# A nanobody interface on an AsnC family regulator

An arginine projects from a helix of the target, an AsnC family transcriptional regulator from Actinomycetota, and hydrogen-bonds to the backbone of the nanobody's CDR3. All structures here are computed, and each effect on binding is judged from a model's assessment of the interface, not from measurement.

Target sequence: MDDLDRAILAQLRKDARTSISSIASDLKVARATVQHRITRLENDGTIVGYTVKVNPGSSSNVVRAIMSIATEGNTAKSVVTRLSSSPNVTAVHSTNGKWDLIADIQADSLEEFDKAINEIREMKEISSSETNLLLSTYAF

Starting nanobody: QVQLVESGGGLVQPGGRLRLSCAASGFTHIILYMQWYRQSPGTERELVAAILIDRPKPDYGDSVKGRFTISRDNAKTTVYLEMNSLKPEDTATYYCSAFTTRGNYWGRGTQVTVSS

Computed backbone of the complex, before any changes:
Amino acid sequence: MDDLDRAILAQLRKDARTSISSIASDLKVARATVQHRITRLENDGTIVGYTVKVNPGSSSNVVRAIMSIATEGNTAKSVVTRLSSSPNVTAVHSTNGKWDLIADIQADSLEEFDKAINEIREMKEISSSETNLLLSTYAF
Amino acid sequence: QVQLVESGGGLVQPGGRLRLSCAASGFTHIILYMQWYRQSPGTERELVAAILIDRPKPDYGDSVKGRFTISRDNAKTTVYLEMNSLKPEDTATYYCSAFTTRGNYWGRGTQVTVSS
């Protein structure tokens, strides 16, 4: 991935609906070059997909949390794999210090959240964990 | 020693009301939220209501919305379930649960029977 690829990705991150012509004009390259680069980035998996962000509304029941996880021995990769199969785990981060992994958790209700966390807590590869609810989010 | 003690169950006529209490004591980890579940013989446990301890934000099972109210006592980590317009299908053992940063804890349950 070169500097042109990074510049194209930066424009798509701001607005994925930006036209090929607009990107090409802004970056001073041919439209064919931009299309070729985007196609390659999609085909090689650098661009995994496109999505929409939706305002959840003021009455949302969404529960968000961070789960810090310490794994037994050298099992972190297998734990990440099992976490990736959970629909409630939106991301997993490796880290250093006391914890080995931090998982981002999201559920549409406390009941769904409770079930998701208990399933993770039951994993034998996890030596300890700590779950913290995200009560308010201040976005900038 | 961690304890959850439910009280307030009993026999009531249809259309009646009850107030359940659950007192939490002995917790060394932060309680994130407390819940009421119920179970009738031969059925799965069903969420009735949940409330965050740090900020009261209740959540309710669909079958009890508008009839039951969960609340908490700021001073003692006690939660209440006010049950109004009770129906025979509300008959169950009601369990209190505390969901903490490190694990879940359950009370012994209190029986609620709605019968004419």

Numbering is sequential along each chain, not by an antibody scheme. The arginine is target Arg121, and the site spans its helix, the strand around Thr131 and nearby loops. Substitutions are always in the binder. Each design is built on and compared with the reference, the best design so far, initially the starting nanobody.

## Along the strand and helix

D54L with T101V is predicted to impair binding. In the reference, binder Asp54 rests against target Leu135, and the backbone of binder Thr101 hydrogen-bonds to target Arg121 and Thr131. The variant cannot be placed reliably, so its contacts offer no explanation.

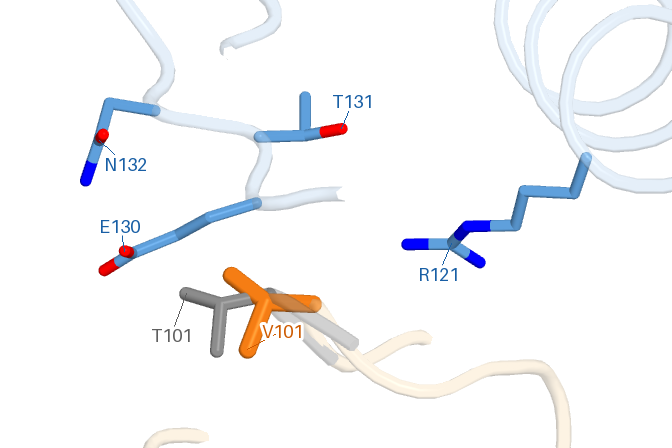
T101V near target Arg121 and Thr131, with the old side chain gray, the new one orange and target residues blue. Only one of the repeated predictions is pictured each time, with dashes for its possible hydrogen bonds; a bond that most other predictions lack is treated as absent in the text.

Combining L32V, Y33F and N104I is expected to give a weaker binder. Binder Leu32 originally lies against target Thr131 and Leu133. The other substitutions remove groups that hydrogen-bond to target Asp114, Asn118 and Arg121, but without a dependable pose the cause stays open.

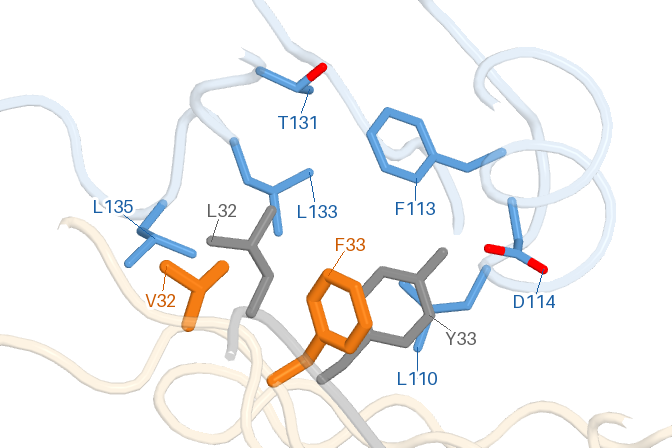
Y33F and L32V near target Leu110, Phe113, Asp114 and Leu133.

With L32D, Y33V and G103F, predicted binding is reduced. The pose is uncertain. Plausibly, aspartate is ill suited to nonpolar target Leu133, and valine cannot cover target Leu110 and Phe113 as the tyrosine ring does. Phenylalanine also adds bulk where glycine only grazes target Arg121.

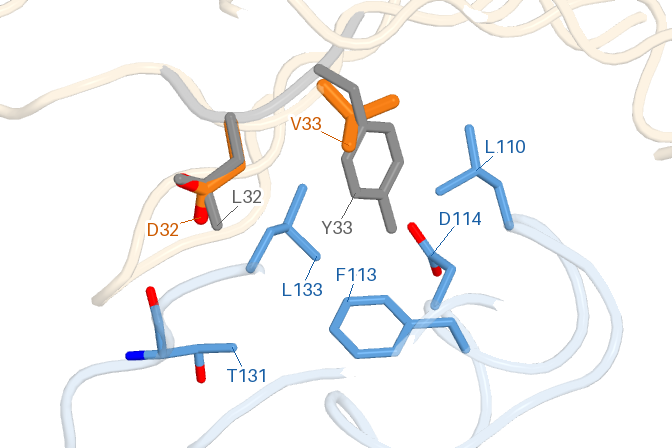
Y33V and L32D, laid onto the reference pose, near target Leu110, Phe113 and Leu133.

L32F plus F99L is predicted to destabilize the complex. Binder Phe99 normally sits against target Phe113, Asp114, Ile117 and Arg121. Leucine may fill that space less well, or a ring at binder position 32 may crowd the strand, though no trustworthy pose emerges to show either.

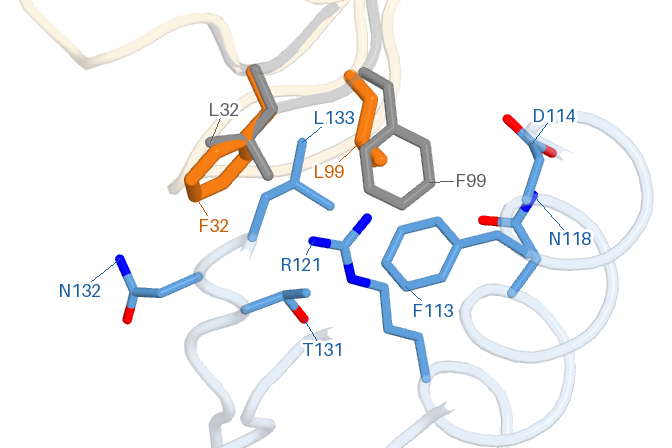
F99L and L32F, overlaid on the reference pose, near target Phe113, Arg121, Thr131 and Leu133.

## Around target Leu110

L52V, K57R and G103A together are predicted to improve binding greatly, and this design becomes the reference. Binder Leu52 only brushes target Leu133, whereas the shorter, branched valine nestles against both Leu110 and Leu133. Binder Lys57 hydrogen-bonds to the backbone of target Ser60; arginine, with more donor groups, bonds to that of Asn61 and Val62 and lies along Asn61. Binder Ala103 stays marginal, while binder Arg55 gains contact with target Leu135. A closer CDR2 fit is the likely reason, although no substitution is isolated.

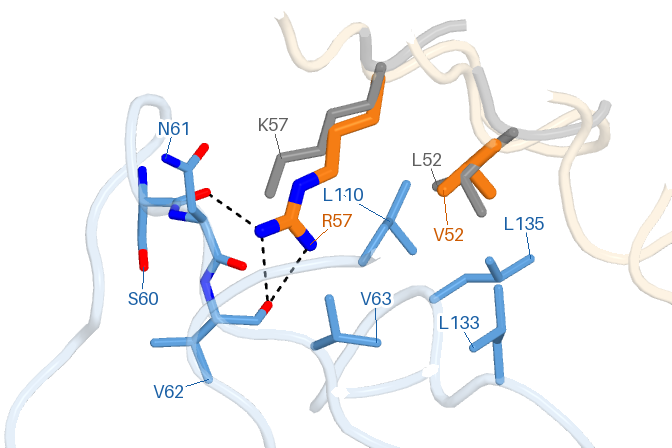
K57R and L52V near target Ser60, Asn61, Val62, Leu110 and Leu133.

Y33F with N104S is predicted to stabilize the complex, and both are carried forward. Binder Phe33 loses the hydroxyl bond to target Asp114 but packs against it, along with Leu110 and Phe113. The shorter binder Ser104 gives up hydrogen bonds to target Asn118 and Arg121. These contacts do not readily explain the gain, but Y33F is evidently acceptable in this combination.

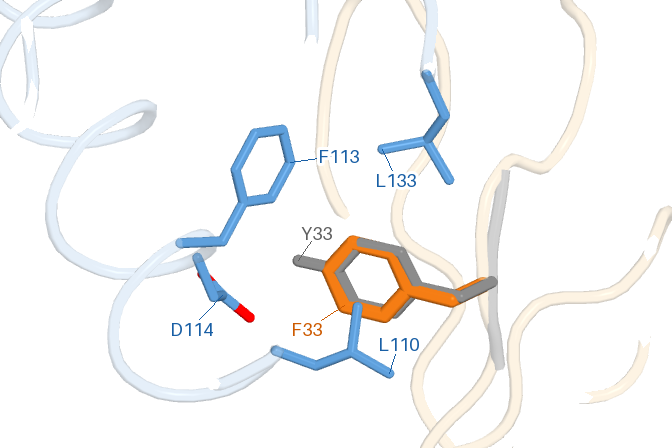
Y33F near target Leu110, Phe113 and Asp114.

## The helix face at target Arg121

Predicted binding is sharply reduced by V52R, F99Y and R102K. No reliable placement results. Arginine puts a long, charged chain where valine meets target Leu110 and Leu133, a likely mismatch. The added hydroxyl at binder position 99 could also matter, as could replacing the arginine that rests on target Glu130.

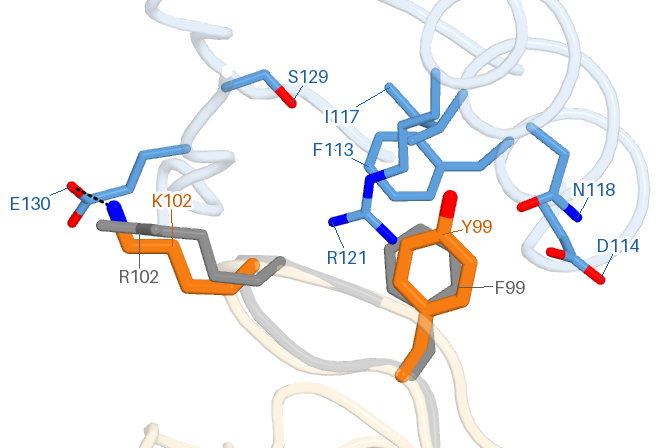
F99Y and R102K near target Phe113, Ile117, Arg121 and Glu130.

The design with R57Q, F99D and A103R is expected to be a much weaker binder. Binder Asp99 gains a salt bridge to target Arg121 and a hydrogen bond to Asn118, but loses the ring's packing and brings negative charge near target Asp114. Binder Gln57 loses the bond to the target backbone, and binder Arg103 hardly engages. The new polar contacts apparently cannot repay these losses.

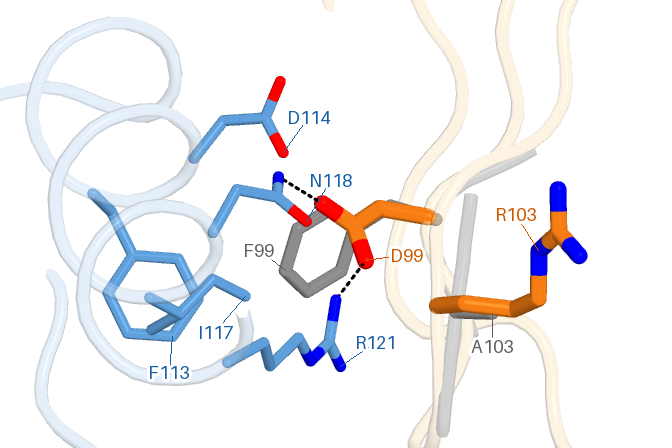
F99D and A103R near target Asp114, Asn118 and Arg121.

## The Leu135 loop and adjoining strand

H29S, R55Q and P58T are predicted to improve binding and pass into the reference. Binder Arg55, by now hydrogen-bonded to target Ser136, becomes a glutamine that lies against Leu135 and bonds to its backbone. Binder Ser104 also picks up a hydrogen bond to target Asn118. Binder positions 29 and 58 make no lasting target contact before or after, so Gln55 is a plausible contributor, though indirect effects remain possible.

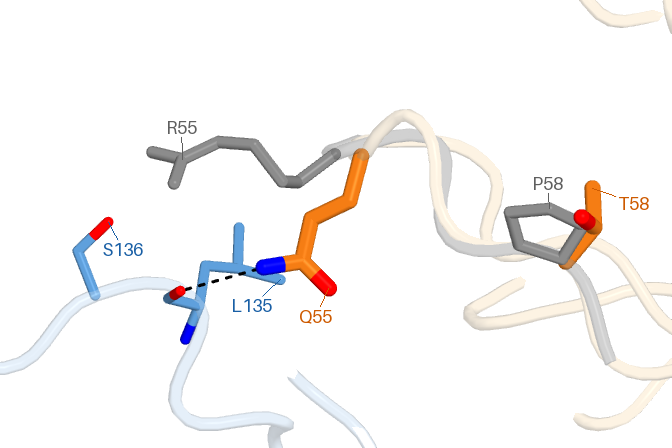
R55Q and P58T with target Leu135 and Ser136.

With D54Q, T100S and T101K, predicted binding is reduced. Binder position 54 still only skims target Leu135, and the backbone bonds from positions 100 and 101 persist. Binder Lys101 and Arg102 even gain salt bridges to target Glu130, so the contacts leave the decline unexplained.

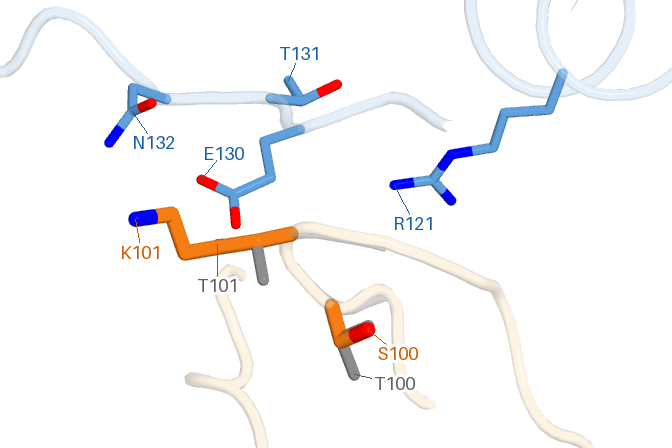
T101K and T100S near target Arg121, Glu130 and Thr131.

## The central helix and its flanks

Q35G with F99Y is predicted to impair binding severely. Glycine removes the glutamine's hydrogen bond to target Asp114, although binder Tyr37 supplies another. Binder Tyr99 bonds to target Asp114 and Asn118 but no longer packs against Phe113 or Arg121, suggesting that the hydroxyl draws the ring toward polar partners at the expense of fit.

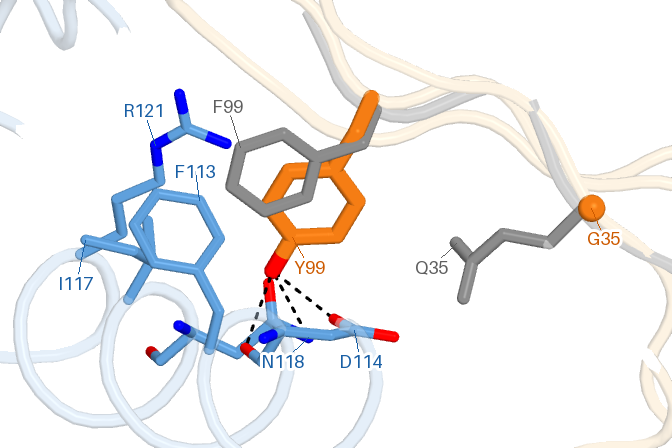
F99Y and Q35G near target Phe113, Asp114 and Asn118.

A far weaker binder is expected from D59L plus F99W. Binder Asp59 accepts a hydrogen bond from the backbone of target Leu110, which a leucine side chain cannot do, and tryptophan needs more room than phenylalanine. Either could contribute, but the pose is too uncertain to tell.

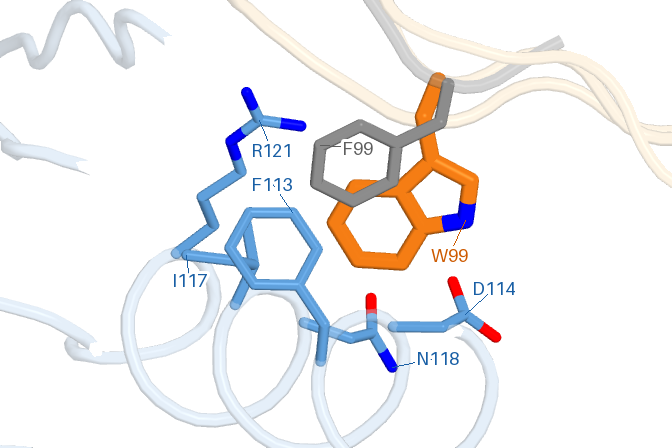
F99W near target Phe113, Ile117 and Arg121.

A103W and S104Y are predicted to destabilize the complex strongly. Tryptophan leans on target Arg121, which alanine scarcely reaches, and tyrosine replaces serine's hydrogen bond to target Asn118 with packing. Large rings may suit this polar end of the helix poorly, or may strain CDR3.

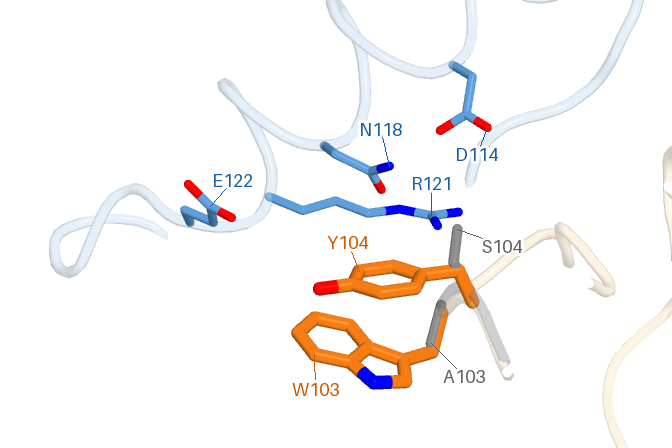
S104Y and A103W near target Asn118 and Arg121.

D54L, R57K and R102G together are predicted to impair binding. Binder Leu54 makes firmer contact with target Leu135, and binder Lys57 bonds to the backbone of target Ser60 and Val62 instead of Asn61. Binder Gly102 trades glancing contacts for a bond from its backbone to target Arg121. Nothing here clearly accounts for the loss.

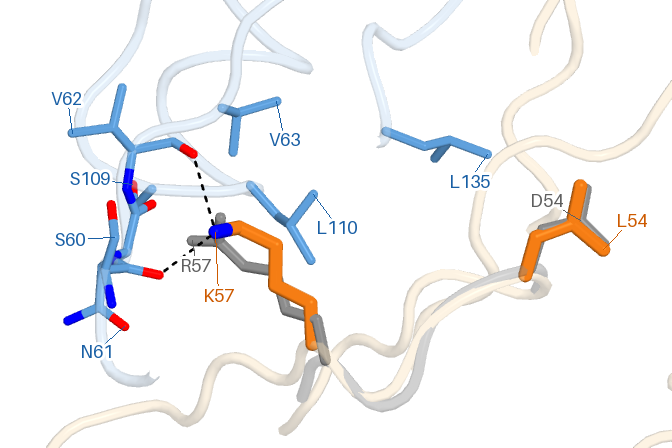
R57K and D54L near target Ser60, Asn61, Val62 and Leu135.

For F99W with T101S, predicted binding is greatly reduced. Binder Ser101 keeps threonine's backbone bonds. Binder Trp99 retains most helix contacts, hydrogen-bonds to target Asp114 and reaches target Thr131, which binder Leu32 ceases to pack against. The larger ring may be disturbing its neighbours.

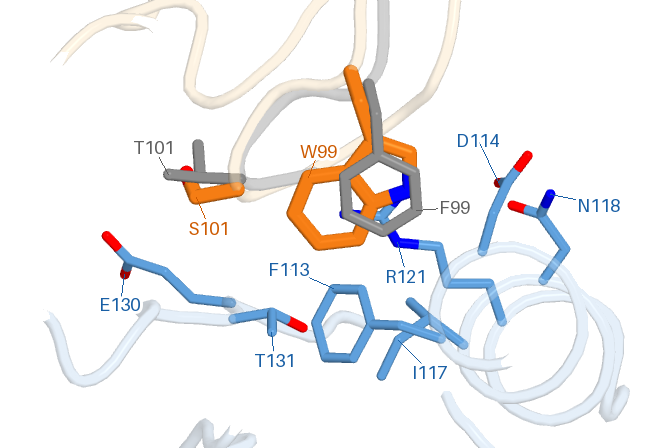
F99W and T101S near target Asp114, Arg121 and Thr131.

## The interface as a whole

The best design carries H29S, Y33F, L52V, R55Q, K57R, P58T, G103A and N104S. Its interface is modelled with confidence, and it is expected to be a much stronger binder than the starting nanobody.

Final sequence: QVQLVESGGGLVQPGGRLRLSCAASGFTSIILFMQWYRQSPGTERELVAAIVIDQPRTDYGDSVKGRFTISRDNAKTTVYLEMNSLKPEDTATYYCSAFTTRASYWGRGTQVTVSS

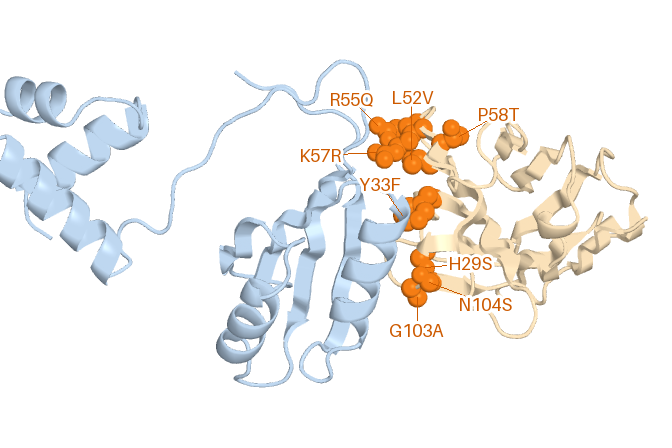
The final complex, with the target pale blue, the binder pale orange and substituted side chains as orange spheres.

The predictions favor a nonpolar centre of moderate size: binder Phe33 and Phe99 on the target helix, Val52 against target Leu110, and Leu32 against the strand. Around it, they favor polar side chains that reach target backbone, namely binder Gln55, Arg57 and Asp59. Binder Gln35 and Ser104 bond to target Asp114 and Asn118 respectively, while the backbone of binder Thr100 and Thr101 holds target Arg121 and Thr131.

The predictions argue against replacing binder Phe99 or Leu32, putting charge at binder position 52, or placing large rings at positions 103 and 104. Each warning rests on substitutions made in combination. Extra salt bridges alone are no sign of better predicted binding on this target.